# Side-chain preferences at a minibinder interface with a MarR-family regulator

The target, a MarR-family DNA-binding transcriptional regulator from Rhodanobacteraceae, was represented by this sequence: MKHLSPTEASRIMFALLQKVRTSTGGGGQLSLAATATLFAAMKNPGELQFDLVKEVGGVTAAAISRQIDVLDGNTKTKAGESIPRLLQRNRANTSRVNNQIDLTPEGEAFAKEFAEYMNTLLERATR

The starting design was a 64-residue minibinder: SYEEKYKKQGVTKKEFAKMTYEQAMKFISRKSGGNEEDKKELIDLFKDSMYGDYKDLPDLDDDF

Co-folded model of the target and the binder:
């Protein structure tokens, strides 16, 4: 497995985007920035919210905070929908007011399912 | 507290919440002017900005 054609890469990315949309609900309401926030948290569970703001880039601190509030189940989407609670906030034990952003059990299950699906798609494409 | 000190200078958590990380770091660099204590205080103020209620702010990228 070394190289994907542009068409193969596009098929895989399309399938993965659809997986995110169906797993998070909201009828396609997930923004690209919110998706990036979700995966930034998933790749390093327990990371500080401050570091997520830095990594996502190009999105205001307030917007990321609201995205996390929706994903943590603390607020509804603008359409009034509840989505699965994939993230949770935990207080940092070190300095001032820092939240660590962890996965919930549902978030861990989503991360595992997403990885398994991605591996399947890659194996098919690169035999 | 740092909040009251910087409010007198027109620097608030609400203003920081409207910034990206990059914008905030540039602002902090300019405002602190090489003073390490002021830089640390401003970074802490920026971190604190993440916990306010900002639903009414313009430019939120929130499609949820």

The site comprised a helical patch around target Phe50 and Val53, a loop and helix running from Gly58 to Ser65, and a loop bearing Val97. The binder approached it mainly through residues 17–21, helix 4 and its C-terminal tail. All structures and outcomes described here were computed by a predictive model, and none was tested experimentally. Each variant was compared with the template, meaning the best design up to that point.

## Helix 4 and the segment around binder residue 20

The mutation p.Phe46Leu was predicted to diminish binding. Binder Phe46, in helix 4, had rested against target Phe50 and Ala61, whereas the variant could not be placed reliably. Leucine is hydrophobic but smaller and not aromatic, and may have filled this space less well.

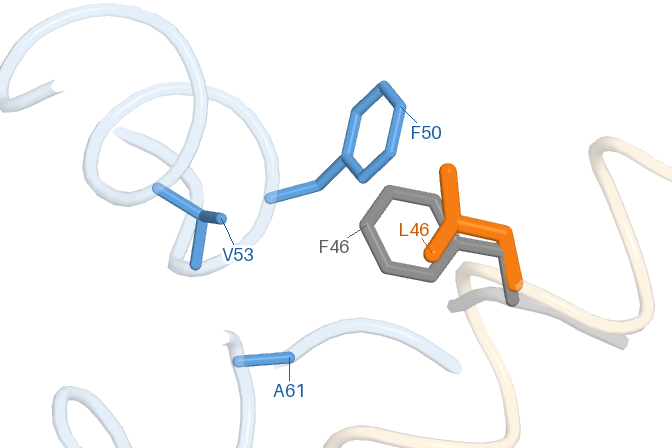
The site of p.Phe46Leu near target Phe50, Val53 and Ala61, with the old side chain gray, the new one orange and target residues blue. Throughout, dashed lines are the polar contacts of just the one model drawn; the text follows the consensus of the predictions, so the two can differ.

The pair p.Met19Ser + p.Asp48Met was computed to be highly unfavorable. Binder Met19, in a loop, had formed a main-chain hydrogen bond with target Ala61, while Asp48 in helix 4 only grazed target Val97. Serine could in principle make the same bond, so these contacts did not explain why the variant lacked a dependable binding mode.

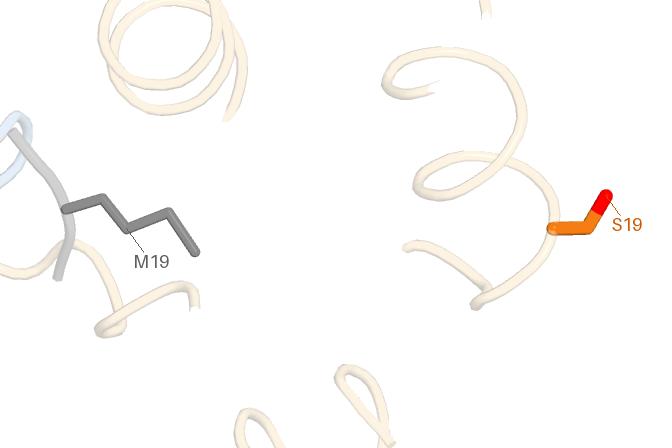
The site of p.Met19Ser, overlaid on the template's pose, with no target residue near enough to draw.

Combining p.Met19Arg + p.Leu60Met was likewise expected to hurt greatly. Tail residue Leu60 had lain against target Ala62, but the variant's placement was uncertain. Both variants lacking Met19 fared badly, hinting that its side chain supported the binder's loop, although neither tested it alone.

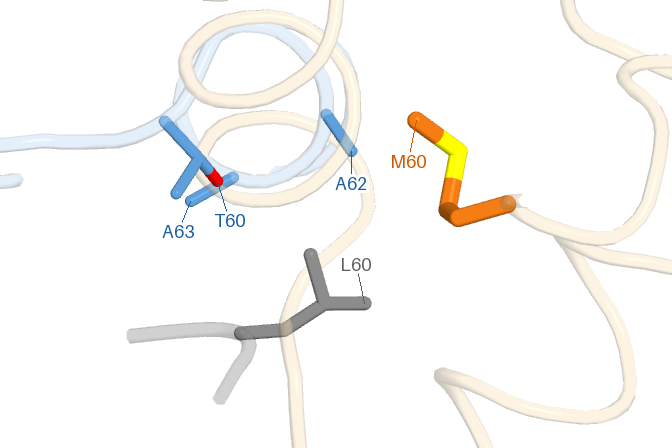
The site of p.Leu60Met near target Thr60, Ala62 and Ala63, overlaid on the template's pose.

With p.Tyr21Glu + p.Met50Arg, binding was predicted to diminish sharply. Binder Tyr21, in helix 3, had covered target Phe50, Val53 and Lys54. Binder Met50, in helix 4, had touched target Gln49, Phe50 and Val53, with a backbone hydrogen bond to Ser65. No credible complex emerged, plausibly because two charges now faced a largely nonpolar patch.

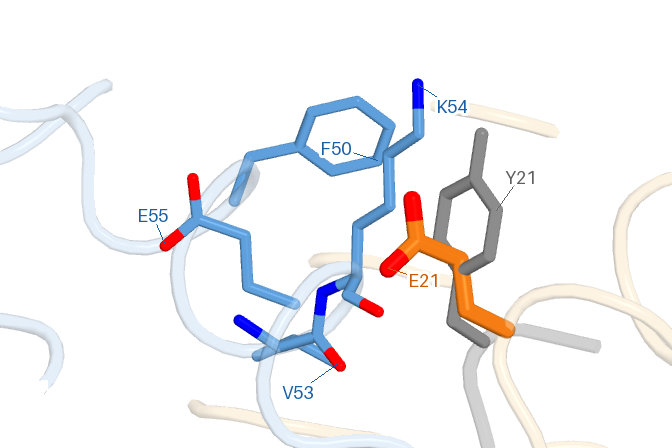
The site of p.Tyr21Glu near target Phe50, Val53, Lys54 and Glu55, overlaid on the template's pose.

## The flanking loops and the binder's tail

The variant p.Lys47Gln + p.Leu57Phe was computed to be roughly neutral. In helix 4, Gln47 kept lysine's contact with target Phe50 and added Val97, while Phe57 in the tail met target Ala62 more fully than leucine had. Binder Tyr54 gained target Ser65, but binder Tyr51 lost its packing and hydrogen bond with Val97. Gains and losses may have cancelled, and the template was retained.

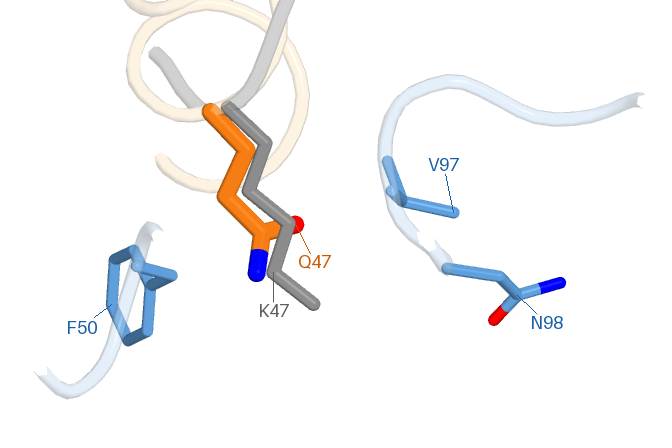
The site of p.Lys47Gln near target Phe50, Val97 and Asn98.

Introducing p.Thr20Val + p.Met25Leu was expected to hurt severely. Binder Thr20 had sat against target Gly58 and Val59, whereas Met25 in helix 3 had no consistent partner. The variant had no well-defined docking position. Threonine just before a helix often caps it through its hydroxyl group, so valine may have destabilized the start of helix 3.

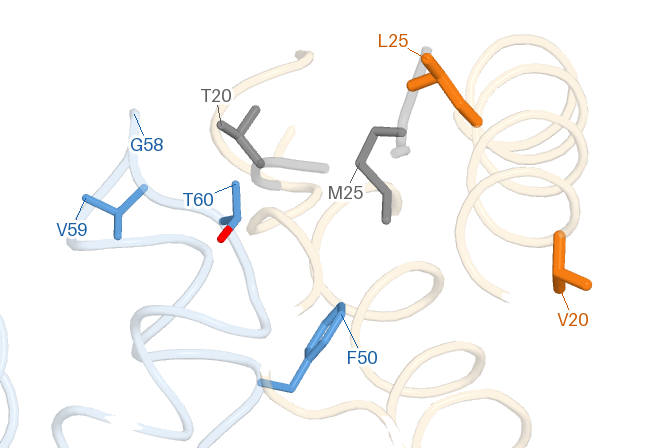
The sites of p.Thr20Val + p.Met25Leu near target Phe50, Gly58, Val59 and Thr60, overlaid on the template's pose.

A large penalty to binding was also predicted for p.Thr20Tyr + p.Asp63Arg. Tail residue Asp63 had touched and hydrogen-bonded to target Ser31, and the variant again could not be positioned with confidence. Tyrosine, like valine, would make a poor helix cap, but the charge reversal in the tail could equally have been responsible.

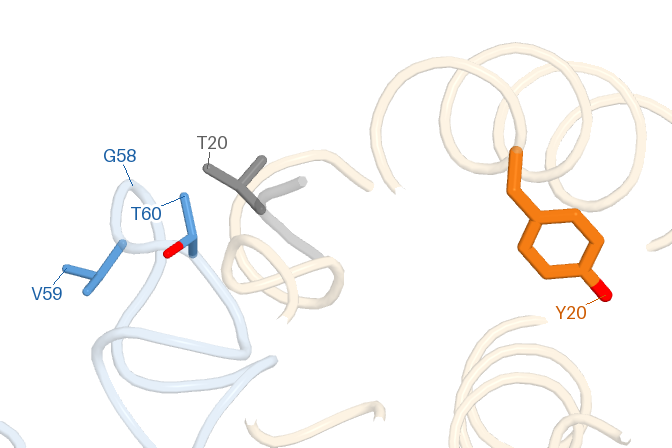
The site of p.Thr20Tyr near target Gly58, Val59 and Thr60, overlaid on the template's pose.

The pair p.Ala17Phe + p.Lys47Val was predicted to boost binding and became the template. In helix 2, Phe17 preserved alanine's main-chain hydrogen bond with target Ala62 and added packing against Ala61, Ala62 and Ser65, small residues that leave room for a ring. Binder Val47 reached target Val97 as well as Phe50. Binder Tyr51 gained a hydrogen bond to the target's Asn98 backbone, Tyr54 shifted from target Ala62 to Ser65 and Arg66, and Met50 lost its bond to Ser65. Added nonpolar contact was a likely cause, though it could not be credited to either mutation alone.

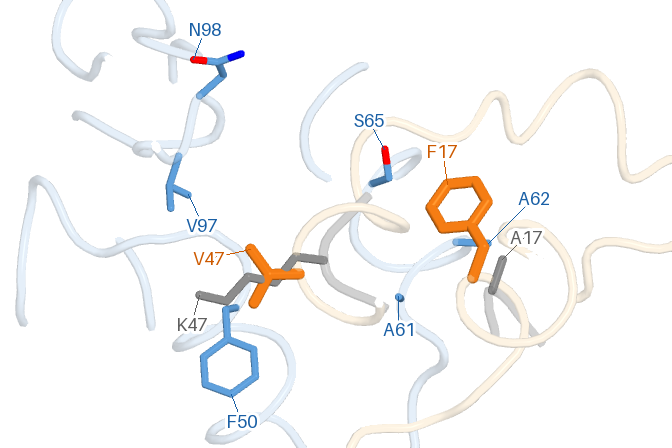
The sites of p.Ala17Phe + p.Lys47Val near target Phe50, Ala61, Ala62, Ser65, Val97 and Asn98.

In the tail, p.Leu60Ile + p.Asp63Tyr was computed to be very unfavorable. Ile60 kept leucine's contacts with target Ala63 and Arg66 but lost Ala62, and Tyr63 gave up aspartate's contact with target Ser31. Binder Glu22 also lost a hydrogen bond to the target's Gly58 backbone. Together these changes suggested a looser fit extending beyond the tail.

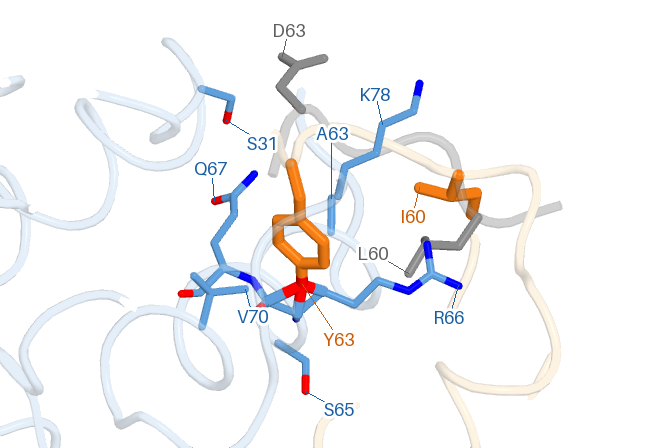
The sites of p.Leu60Ile + p.Asp63Tyr near target Ser31, Ala63, Arg66, Gln67 and Lys78.

## The Val97 loop and the Ala62 helix

The combination p.Asp48Glu + p.Tyr51Asn, both in helix 4, was expected to help and was carried forward. The longer Glu48 reached target Val97, which aspartate had not held steadily. Tyr51 had spread across target Val97, Asn98 and Asn99, bonding to the backbone of the latter two, whereas Asn51 bonded to the Val97 backbone. Binder Tyr2 and Met25 gained target Val97 and Phe50, respectively, although Tyr54 lost Ser65 and Asp69. The smaller amide may have let the binder settle closer around Val97, but the two mutations were not separated.

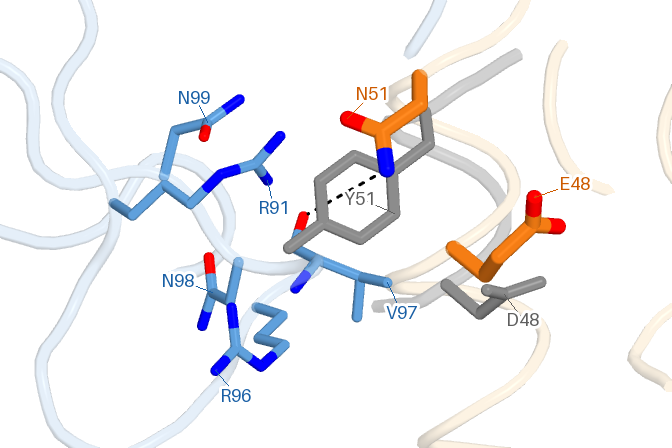
The sites of p.Asp48Glu + p.Tyr51Asn near target Arg91, Val97, Asn98 and Asn99.

By contrast, p.Val47Met + p.Tyr54Glu was predicted to diminish binding. Met47 retained target Phe50 and Asn98 but lost Val97. Binder Tyr54 had packed against target Arg66 and Asp69 and hydrogen-bonded to Thr75, while glutamate made no lasting contact. Either loss could have accounted for the result.

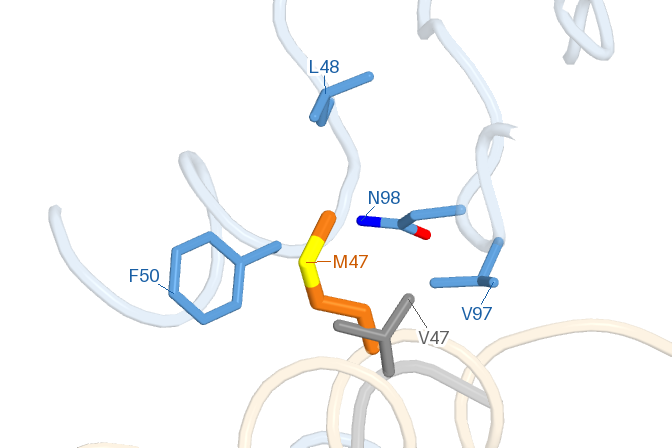
The site of p.Val47Met near target Leu48, Phe50, Val97 and Asn98.

The single tail mutation p.Asp61Ser was computed to be unfavorable. Binder Asp61 had no stable partner, and serine only brushed target Ser31, Ala33, Gln67 and Lys78. The contacts offered no clear explanation, although removing negative charge near target Lys78 may have mattered.

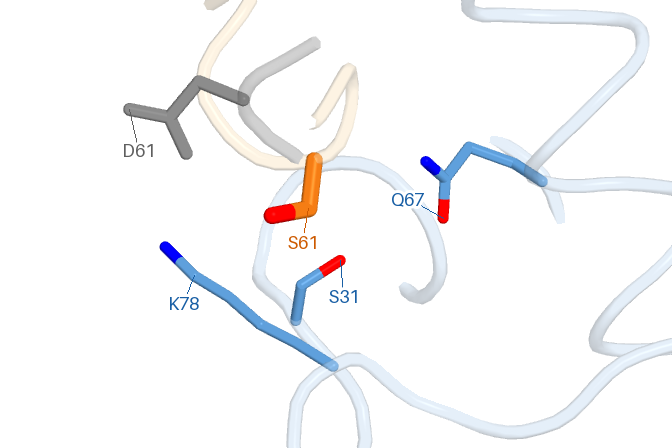
The site of p.Asp61Ser near target Ser31, Gln67 and Lys78, with the template overlaid on the variant's pose.

On its own, p.Asn51Val was expected to hurt considerably. Valine touched target Val97 but could not reproduce asparagine's hydrogen bond to its backbone. Since tyrosine had also bonded to this loop, the position appeared to prefer a side chain with a polar group.

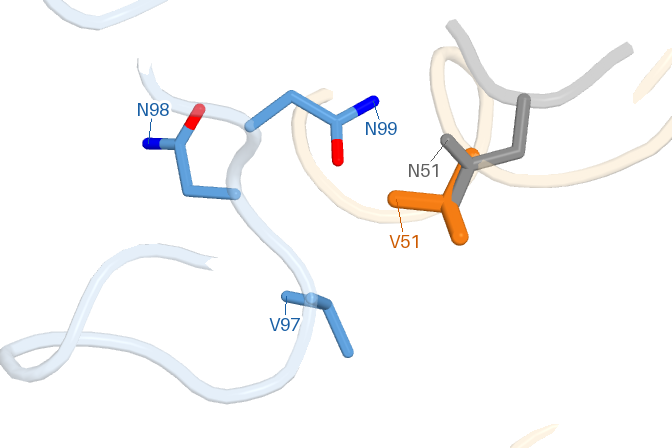
The site of p.Asn51Val near target Val97, Asn98 and Asn99.

For p.Phe17Ile + p.Glu48Leu, binding was predicted to diminish markedly. Ile17 kept its main-chain bond and packing with target Ala62 but missed Ala61 and Ser65. Leu48 still touched target Val97, while binder Tyr2 no longer did. Isoleucine probably covered the target's helix less well than the ring, though the change at position 48 may have contributed.

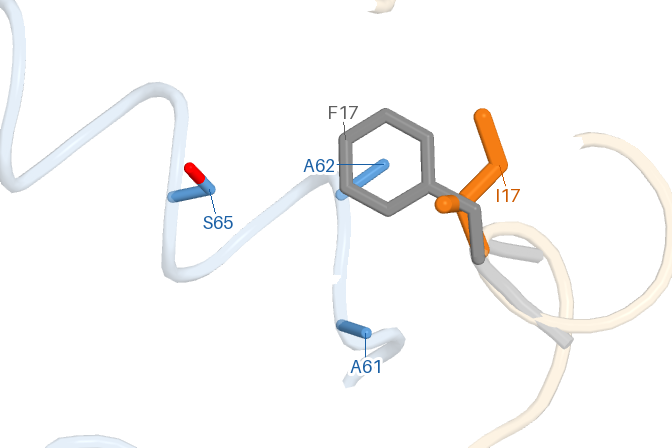
The site of p.Phe17Ile near target Ala61, Ala62 and Ser65.

## The surrounding helices and the Phe50 patch

In helix 3, p.Lys26Glu was computed to be favorable and gave the next template. Neither side chain engaged the target consistently. Elsewhere, binder Tyr54 regained target Ser65 and a hydrogen bond to Asp69, binder Asp62 regained target Ala63, and Met25 lost target Phe50. The effect was presumably indirect, perhaps through altered charge balance.

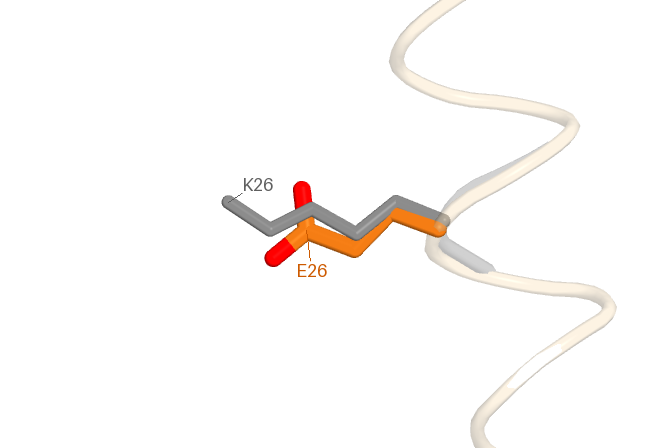
The site of p.Lys26Glu, with no target residue near enough to draw.

The pair p.Lys8Arg + p.Asn35Ser was predicted to leave binding essentially unchanged and was not adopted. These binder positions, in helix 1 and a loop, made no steady target contact before or after the conservative substitutions.

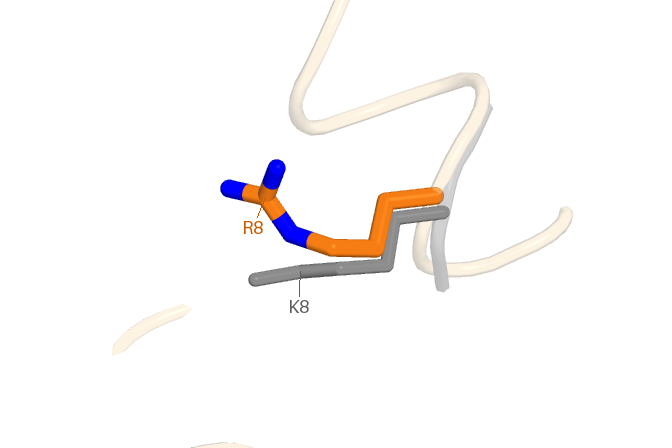
The site of p.Lys8Arg in the double variant, with no target residue near enough to draw.

Truncation by p.Phe46Ala was computed to be strongly unfavorable. Alanine still touched target Phe50 but no longer reached Ala61. Binder Glu48 and Leu60 lost target Val97 and Ala62, respectively, and Phe64 lost a main-chain bond to target Ala33, with only scattered gains elsewhere. Together with the leucine variant, this suggested that the full ring helped seat the binder.

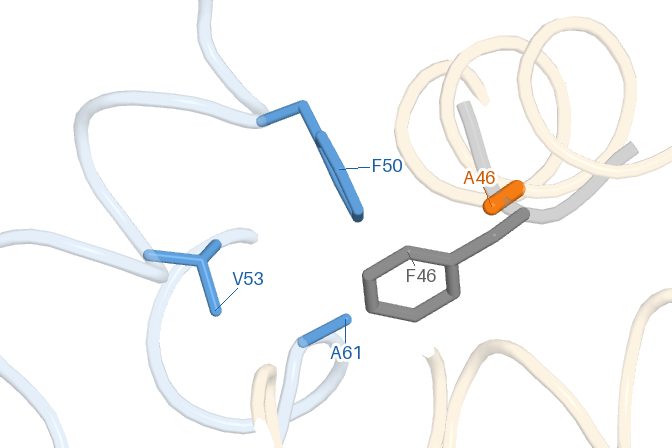
The site of p.Phe46Ala near target Phe50, Val53 and Ala61.

Taken alone, p.Lys8Arg was expected to make little difference and was set aside. The residue remained off the interface. Binder Asp63 lost a salt bridge to target Lys78 and Phe64 lost target Gln67, suggesting that these particular tail contacts were dispensable.

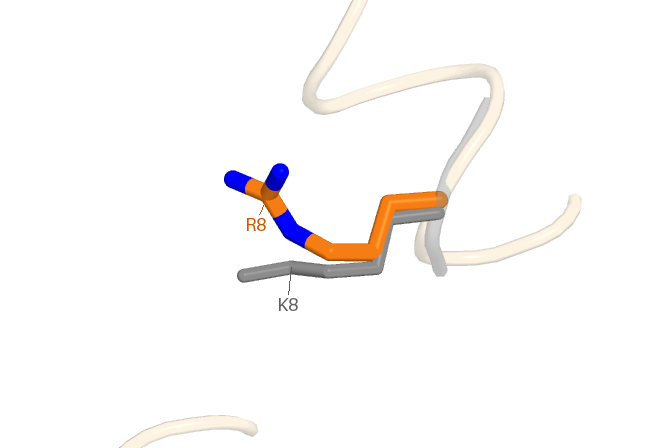
The site of p.Lys8Arg in the single variant, with no target residue near enough to draw.

The variant p.Tyr2Gly + p.Leu60Pro was predicted to diminish binding substantially. Glycine removed the contact between helix 1 and target Val97. Leu60 had packed against target Ala62 and Arg66, whereas proline only skimmed Arg66. Binder Tyr54 and Asp62 also lost their packing on Arg66 as Leu57 and Pro58 engaged it, so the tail had apparently rearranged. Either mutation could have driven the decline.

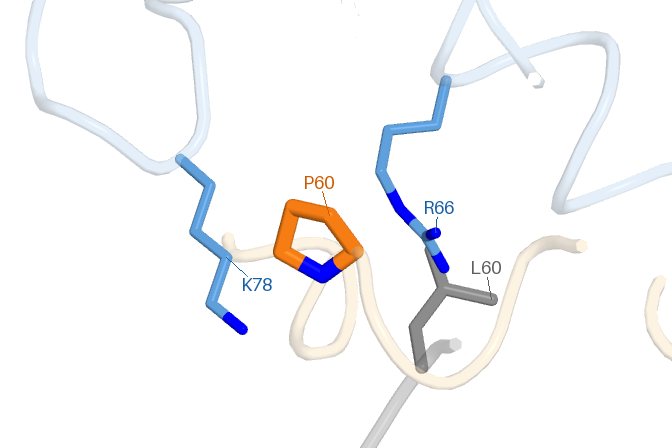
The site of p.Leu60Pro near target Arg66 and Lys78, with the template overlaid on the variant's pose.

## The assembled interface

The best design carried p.Ala17Phe + p.Lys26Glu + p.Lys47Val + p.Asp48Glu + p.Tyr51Asn. It had a confidently modelled interface and was predicted to bind far better than the starting design.

Its sequence was: SYEEKYKKQGVTKKEFFKMTYEQAMEFISRKSGGNEEDKKELIDLFVESMNGDYKDLPDLDDDF

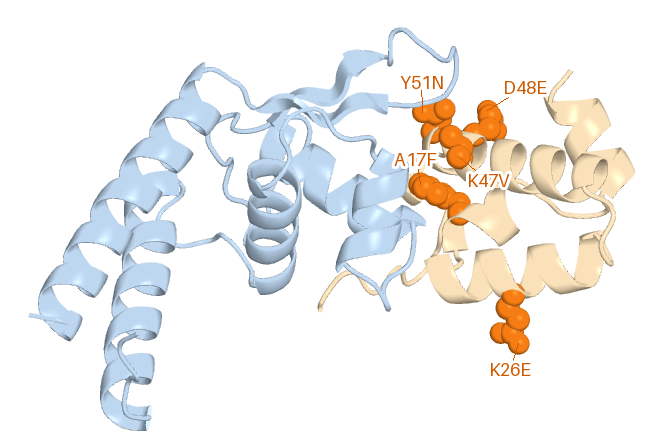
The whole final complex, with the target pale blue, the binder pale orange and side chains differing from the start shown as orange spheres.

The predictions favored a nonpolar center, with binder Tyr21, Phe46, Val47 and Met50 covering target Phe50 and its neighbors. Beside it, binder Phe17 lay over target Ala61, Ala62 and Ser65, and binder residues 17 and 19 supplied main-chain hydrogen bonds. The target's Val97 loop was best served by polar Asn51, which in the final model also bonded to target Arg91 and Asn99, with binder Tyr2 and Glu48 packed against Val97. In the tail, the favored arrangement placed Tyr54 and Leu60 against target Arg66, with acidic residues near Arg66 and Lys78.

Single mutations gave the clearest guidance: the predictions favored glutamate over lysine at binder position 26 and disfavored shrinking Phe46, putting valine at 51 or exchanging Asp61 for serine. Paired mutations suggested, less firmly, keeping Met19, Thr20 and Leu60 and avoiding charged replacements for Tyr21 and Met50.